# Mutating a nanobody against uracil-DNA glycosylase

The target is uracil-DNA glycosylase from Kineococcus.

Target sequence: MPQPRGLADPTALEQRRAMLETDPDVQPLREWLEALRGRRPDSWVPDFDPAEAGVHSRVLFVLESPGAATQLEGGSGMVSVDNDDRTAETMWEVREEIGISEDDALLWNVIPWVPDASAGKPNADELAAGVKELRSLLPLLPRLEVVVLCGEYAQRGWKKSGPVLNDVTVVPVPLPSPRALTNQAKKEALTVGLARVRALIGPSRPRVVED

Starting nanobody, numbered sequentially along the chain: QVQLQESGGGLVQAGGSLTLSCAVSGLTFSNYAVGWFRQAPGKEREFVAAIDRGVDFTYYTDSVKGRFTISRDNAKNTVFLQMNSLKPEDTAVYYCAADTIKINWVNLLSEFYDYWGQGTQVTVSS

Predicted complex (target, then binder):
Amino acid sequence: MPQPRGLADPTALEQRRAMLETDPDVQPLREWLEALRGRRPDSWVPDFDPAEAGVHSRVLFVLESPGAATQLEGGSGMVSVDNDDRTAETMWEVREEIGISEDDALLWNVIPWVPDASAGKPNADELAAGVKELRSLLPLLPRLEVVVLCGEYAQRGWKKSGPVLNDVTVVPVPLPSPRALTNQAKKEALTVGLARVRALIGPSRPRVVED
Amino acid sequence: QVQLQESGGGLVQAGGSLTLSCAVSGLTFSNYAVGWFRQAPGKEREFVAAIDRGVDFTYYTDSVKGRFTISRDNAKNTVFLQMNSLKPEDTAVYYCAADTIKINWVNLLSEFYDYWGQGTQVTVSS
């Protein structure tokens, strides 16, 4: 198993970016993303990580918004647990600890674009817009069993305008971060929520490569 | 207008039992989860127990497992915390809180609960 922050290695990054162009399991998500980018031409929206499960995802981890490590210049250009940043590393570690395979998972943000820098934090309109886009993503994940709402903004956005899902369990957790792991209440909430995720999806299943 | 009102607190000897009630008005039953929190003097408020809106999931902090039982009566829009084998360490103000998120899960962090009761004192003497 690779170490955390694997996309800090330029060779690994080049290989991962090449997968974006060829991996058939990520292409429908990239088409969705191109439509989103067309609606928001003045915003940066990173790609999905092709090393994850793509349309075969059983678990969707929803973080808050893109950070610096997702930028094209100086970063990976994608939302990835392999990014060179503290939140990505913490997510990598907790997924390893509880046994959530990249073959079952997808990482994304409740606000897919970099938030308005003048505001510093997403406002209610941005959260509503982000959740609207997320609602349109969910039908592209026909195997989805669990949505994990990581942190304050994912949870608040979902509470206000998230869909009611009949066949998908929604699990709120704190944002996986070094601070959460040193705060007793947040660590407990994270541990309980991720144990629930593990119990719901069971053993890892390989990607389906043909009918 | 949403209101939560705790009742059932009081003074009890160690080893005794109390039942706390949380009467909820202004919310349709089964559209909210309920958490119980407690705060002892000089300490931070801590999670005790919670029950989801569908009665599919309950969770208890380790120090109360096996002694406390949370339940709800949606017809009466009331949540109960049965506290058995009480210890002096259980002495605190107990608060009920409601989370209106539309999921069958419970949040363990107090910051995500939308509505709070005023609290009821539980005192366990040795």

All structures and binding effects here are computed rather than measured, so they may be mistaken.

## Leu108Thr

In the nanobody's CDR3 loop, Leu108 rests against Glu188, Ala189 and Val192 on a target helix. What happens with threonine in its place?

The candidate scores far below the starting design, which remains the running best. Thr108 only grazes Ala189, probably because its shorter, more polar side chain cannot cover the helix surface.

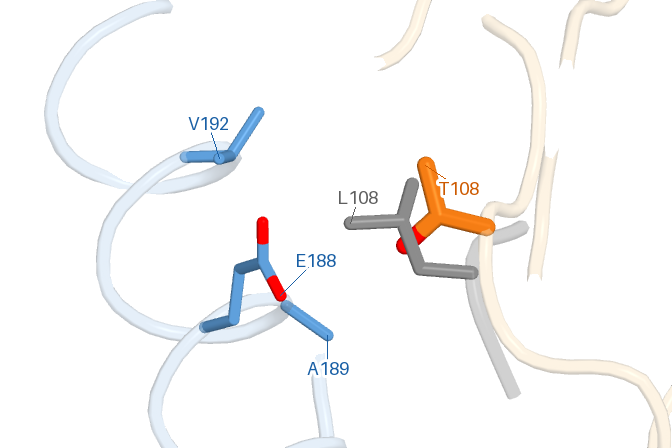
Leu108Thr beside target Glu188, Ala189 and Val192, with the old side chain in gray, the new one in orange and target residues in blue. Each close-up shows one of several predicted models, with close polar atoms joined by dashes; the discussion ignores those that don't recur across predictions.

## Trp105Leu

Trp105 in CDR3 spans the target's strand residues Val171 and Pro172 and helix residues Val192 and Arg196. How does leucine compare?

Computed binding goes down sharply. Leu105 keeps Val171 and Arg196 but loses Pro172 and Val192, suggesting that this site needs the breadth of the indole ring.

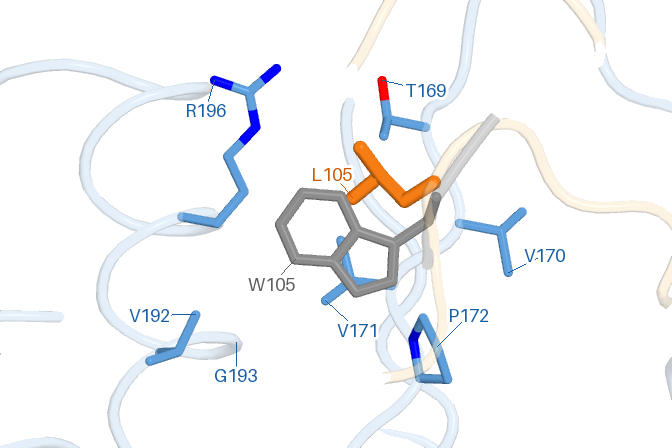
Trp105Leu with target Val171, Pro172, Val192 and Arg196.

## Thr100Asp

Thr100 in CDR3 just brushes the target's Lys159. What does a negative charge do here?

It is predicted to be strongly deleterious, and the candidate cannot be placed reliably on the target. The slight original contact does not explain this, though aspartate might disturb the loop's shape.

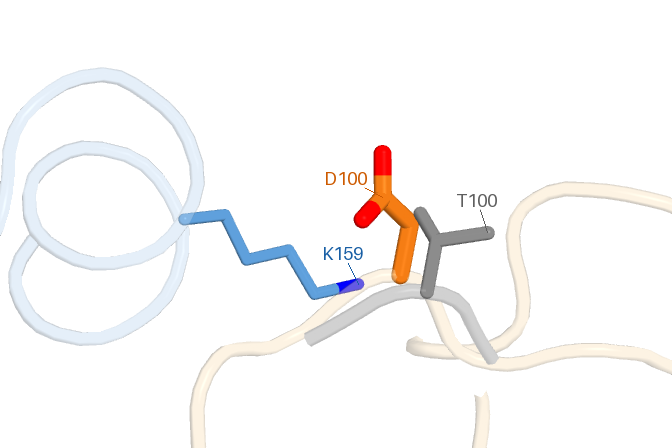
Thr100Asp near target Lys159.

## Leu108Tyr

The nanobody's Leu108 lies on target Glu188, Ala189 and Val192. How does the larger tyrosine fare?

This mutation is predicted to impair binding severely, and no dependable binding mode emerges. With threonine also disfavored, the site seems to require a nonpolar side chain of about leucine's size.

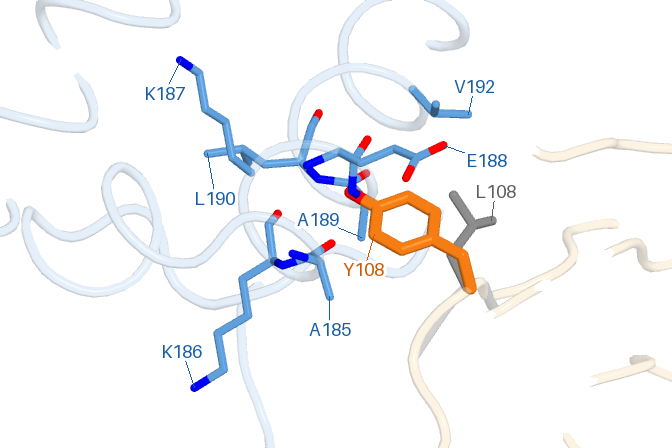
Leu108Tyr laid onto the earlier design's pose, near target Glu188, Ala189 and Val192.

## Asn107Ser

Asn107 in CDR3 hydrogen-bonds to the target's Gln155. What follows from shortening it to serine?

The change is predicted to be neutral and is not carried forward. Ser107 loses the bond and only skims target Pro172, while the nanobody shifts. Its Phe57, Thr100 and Ile101 gain contacts with target Arg196, Lys159 and Val164, respectively. Meanwhile, its Ile101 leaves Lys159, Ile103 leaves Val170 and Trp105 leaves Pro172. The gains and losses may cancel.

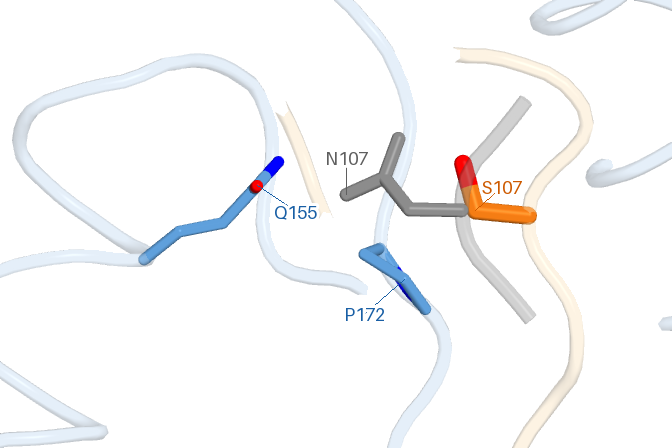
Asn107Ser with target Gln155 and Pro172.

## Leu109Gly

Leu109 in CDR3 nestles between the target's loop residue Pro174 and helix residues Ala185, Lys186 and Ala189. What if glycine replaces it?

The result is computed to be highly unfavorable, with the nanobody's placement uncertain. Removing the side chain presumably empties a largely nonpolar niche and may loosen the loop.

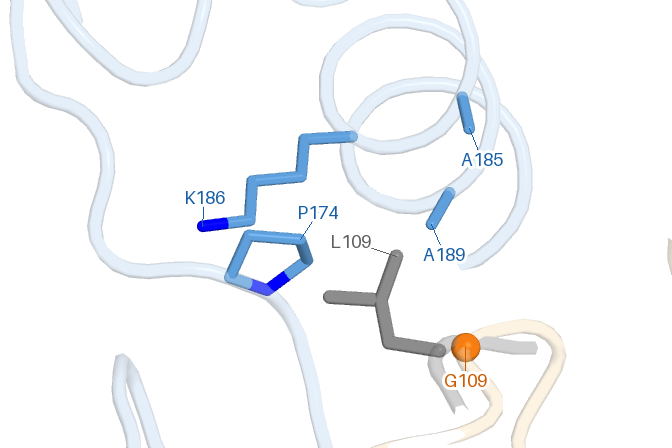
Leu109Gly with target Pro174, Ala185, Lys186 and Ala189.

## Phe112Ile

Phe112 in CDR3 lies against target Glu152 and Gln155 and makes a backbone hydrogen bond to Lys159. What is the effect of isoleucine?

The candidate scores well below the running best. Ile112 retains Gln155 and the hydrogen bond but loses Glu152, and a new contact between nanobody Phe57 and target Arg196 does not compensate. A flat ring likely covers these long helix side chains better.

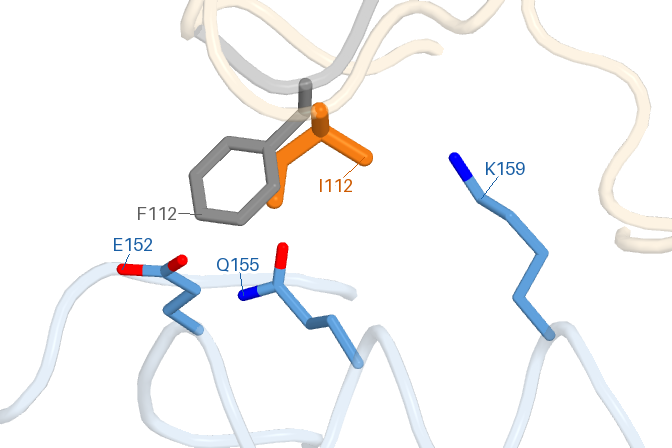
Phe112Ile with target Glu152, Gln155 and Lys159.

## Leu109Tyr

The nanobody's Leu109 touches target Pro174, Ala185, Lys186 and Ala189. How does tyrosine do in that space?

Computed binding goes down, though less than with glycine. Tyr109 loses Ala189 but keeps the rest, and nanobody Phe112 picks up target Gly151. The niche apparently needs filling, and leucine matches its shape better than the ring does.

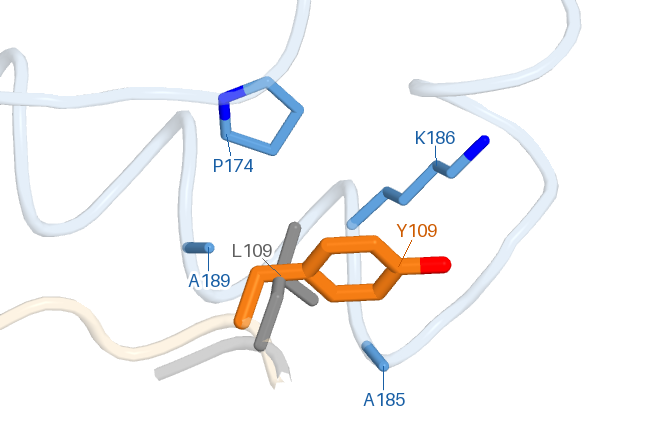
Leu109Tyr with target Pro174, Ala185, Lys186 and Ala189.

## Val55Gly

Val55 in CDR2 makes no lasting contact with the target. Does changing it to glycine matter?

The mutation is predicted to improve binding, and this candidate becomes the running best. Gly55 has no stable target contact either, so contacts do not explain the gain. Glycine may let CDR2 adopt a more comfortable backbone shape.

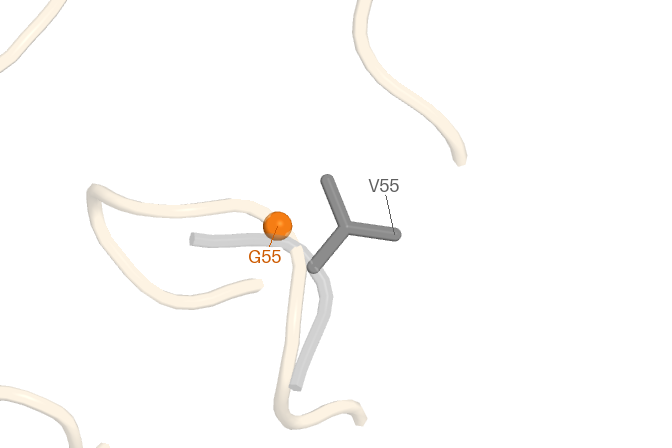
Val55Gly, with no target residue close enough to be drawn.

## Leu108Asn

In the running best, now carrying Gly55, Leu108 contacts target Ala189 and Val192. What about asparagine, which is similar in size?

Predicted binding falls steeply, and the complex has no trustworthy arrangement. An amide is probably too polar for this patch. Together with threonine and tyrosine, it suggests that both fit and hydrophobicity count.

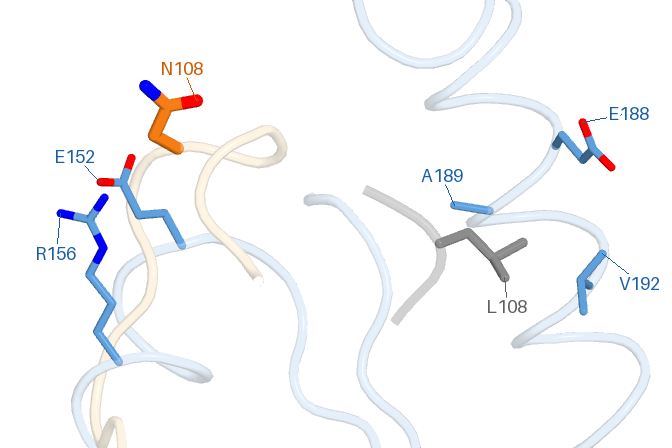
Leu108Asn laid onto the earlier design's pose, near target Glu188, Ala189 and Val192.

## Ile103Ser

Ile103 in CDR3 sits against Val170 and Pro172 on a target strand. How does a small polar serine compare?

The candidate scores about level with the running best, so Ile103 stays. Ser103 loses Pro172 but still touches Val170 and hydrogen-bonds to its backbone. Nanobody Ile101 also reaches target Leu149, and nanobody Lys102 bonds to the backbone of target Gly162. These additions plausibly offset the lost packing.

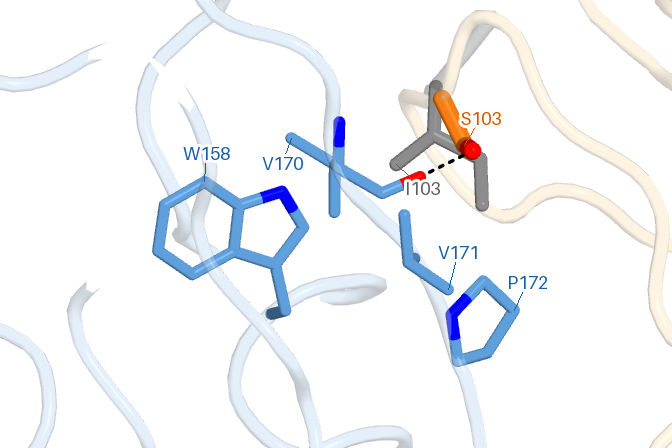
Ile103Ser with target Val170, Val171 and Pro172.

## Trp105Gln

The nanobody's Trp105 now touches target Val171, Pro172 and Arg196. What does glutamine do there?

It is predicted to impair binding greatly. Gln105 holds on to Pro172 and Arg196 but gives up Val171. Like leucine, it seems too small to replace the broad aromatic surface.

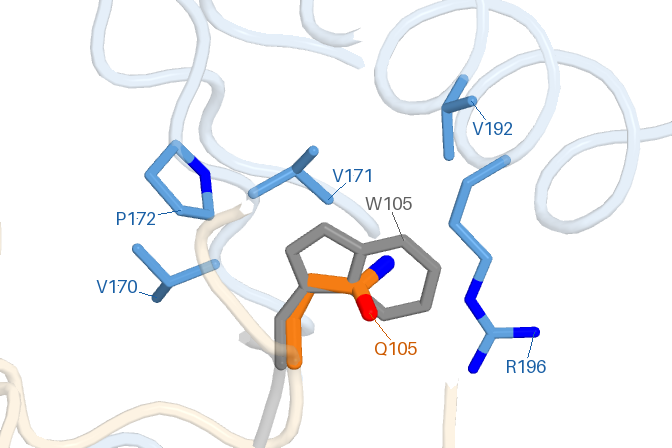
Trp105Gln with target Val171, Pro172 and Arg196.

## Val106Asn

Val106 in CDR3 has only a glancing contact with target Pro172. What comes of swapping it for asparagine?

The candidate scores far below the running best, and its position on the target is unresolved. So faint a contact does not account for the drop. Valine may instead help brace the loop.

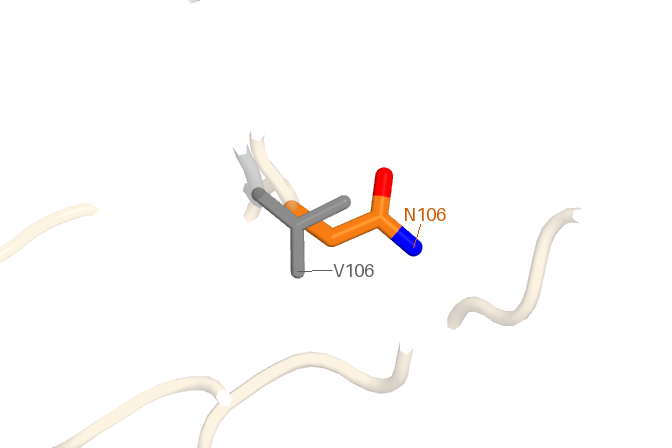
Val106Asn, with no target residue close enough to be drawn.

## Ile101Leu

Ile101 in CDR3 leans on the target's helix residues Trp158 and Lys159. What changes with its isomer, leucine?

The swap is computed to be favorable and joins Gly55 in the running best. Leu101 keeps those contacts and adds the target's strand residues Leu149 and Pro172. Branching farther from the backbone probably lets it fill more of the space between helix and strands.

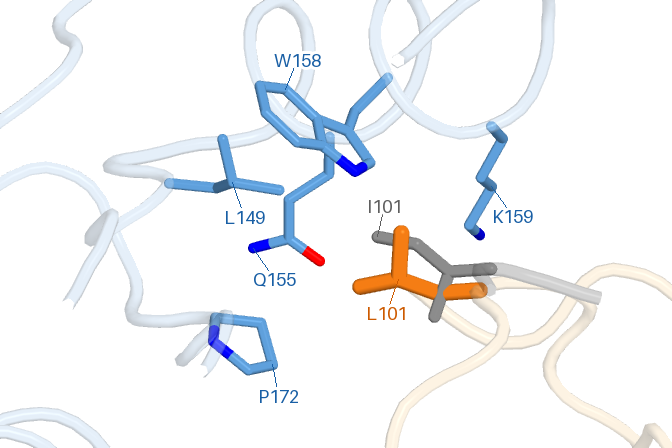
Ile101Leu with target Leu149, Trp158, Lys159 and Pro172.

## Tyr59Val

Tyr59 in CDR2 hydrogen-bonds to target Glu188 and touches Val192. What is the effect of valine?

Computed binding goes up, and the mutation is carried forward. Val59 keeps only Val192, but the nanobody's framework residue Thr61 now hydrogen-bonds to Glu188. Nanobody Leu108 also meets Glu188, and Phe57 meets target Arg196, while nanobody Trp105 and Phe112 lose target Pro172 and Gly151, respectively. The smaller side chain may let its neighbors settle closer to the helix.

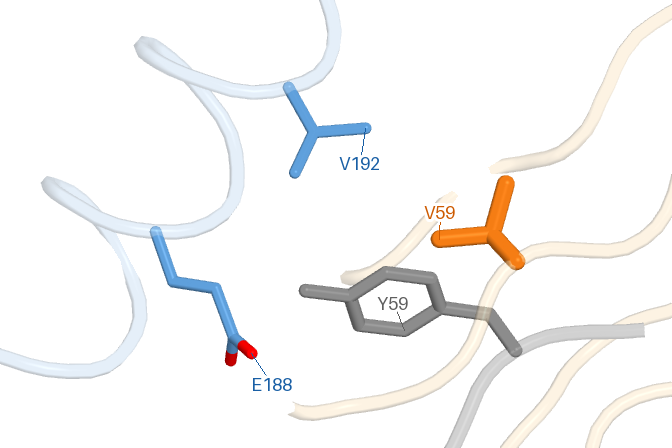
Tyr59Val with target Glu188 and Val192.

## Asp99Ile

Asp99 in CDR3 forms a salt bridge with the target's Lys159. How does nonpolar isoleucine fare?

The mutation is predicted to be very deleterious and is dropped. Ile99 makes no persistent target contact. Nanobody Leu101 trades target Leu149 and Trp158 for Val164, and Lys102 gains a backbone hydrogen bond with Trp158. Nanobody Thr61 loses its bond to target Glu188, and nanobody Asp62 comes near that like charge. The salt bridge probably helps hold the wider interface in register.

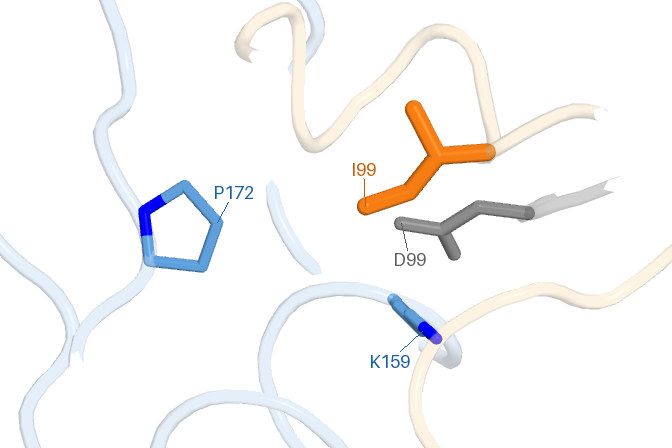
Asp99Ile with target Lys159 and Pro172.

## The final design

The best design overall combines Val55Gly, Tyr59Val and Ile101Leu. It scores far above the starting nanobody, and its interface is predicted with confidence.

Final sequence: QVQLQESGGGLVQAGGSLTLSCAVSGLTFSNYAVGWFRQAPGKEREFVAAIDRGGDFTVYTDSVKGRFTISRDNAKNTVFLQMNSLKPEDTAVYYCAADTLKINWVNLLSEFYDYWGQGTQVTVSS

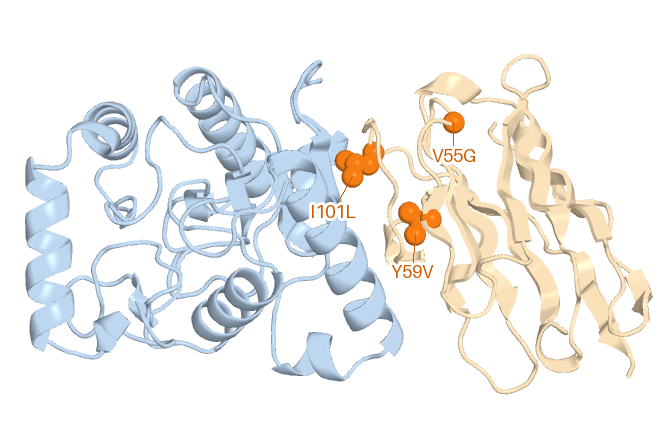
The whole final complex, with the target in pale blue, the nanobody in pale orange and side chains that differ from the start as orange spheres.

## What this target wants from a binder

The predictions favor an interface carried by well-fitted hydrophobic side chains in CDR3. Leucine suits nanobody position 108, against target Ala189 and Val192, and position 109, between target Pro174 and the neighboring helix. It also suits position 101, where it reaches target Leu149, Trp158, Lys159 and Pro172. Broad aromatics are preferred at 105, with tryptophan over target Val171 and Arg196, and at 112, with phenylalanine over target Glu152 and Gln155.

The target's Lys159 appears to want an acidic partner. Nanobody Asp99 and Asp114 both pair with it, although only Asp99 was tested. In CDR2, the predictions favor glycine at 55 and a compact valine at 59, with nanobody Thr61 bonding to target Glu188. Positions 103 and 107 each tolerate serine.

The predictions argue against shrinking the aromatics at 105 and 112, putting polar or oversized residues at 108, emptying or overfilling 109, and removing the charge at 99. They also disfavor aspartate at 100 and asparagine at 106, even though the original residues there scarcely reach the target.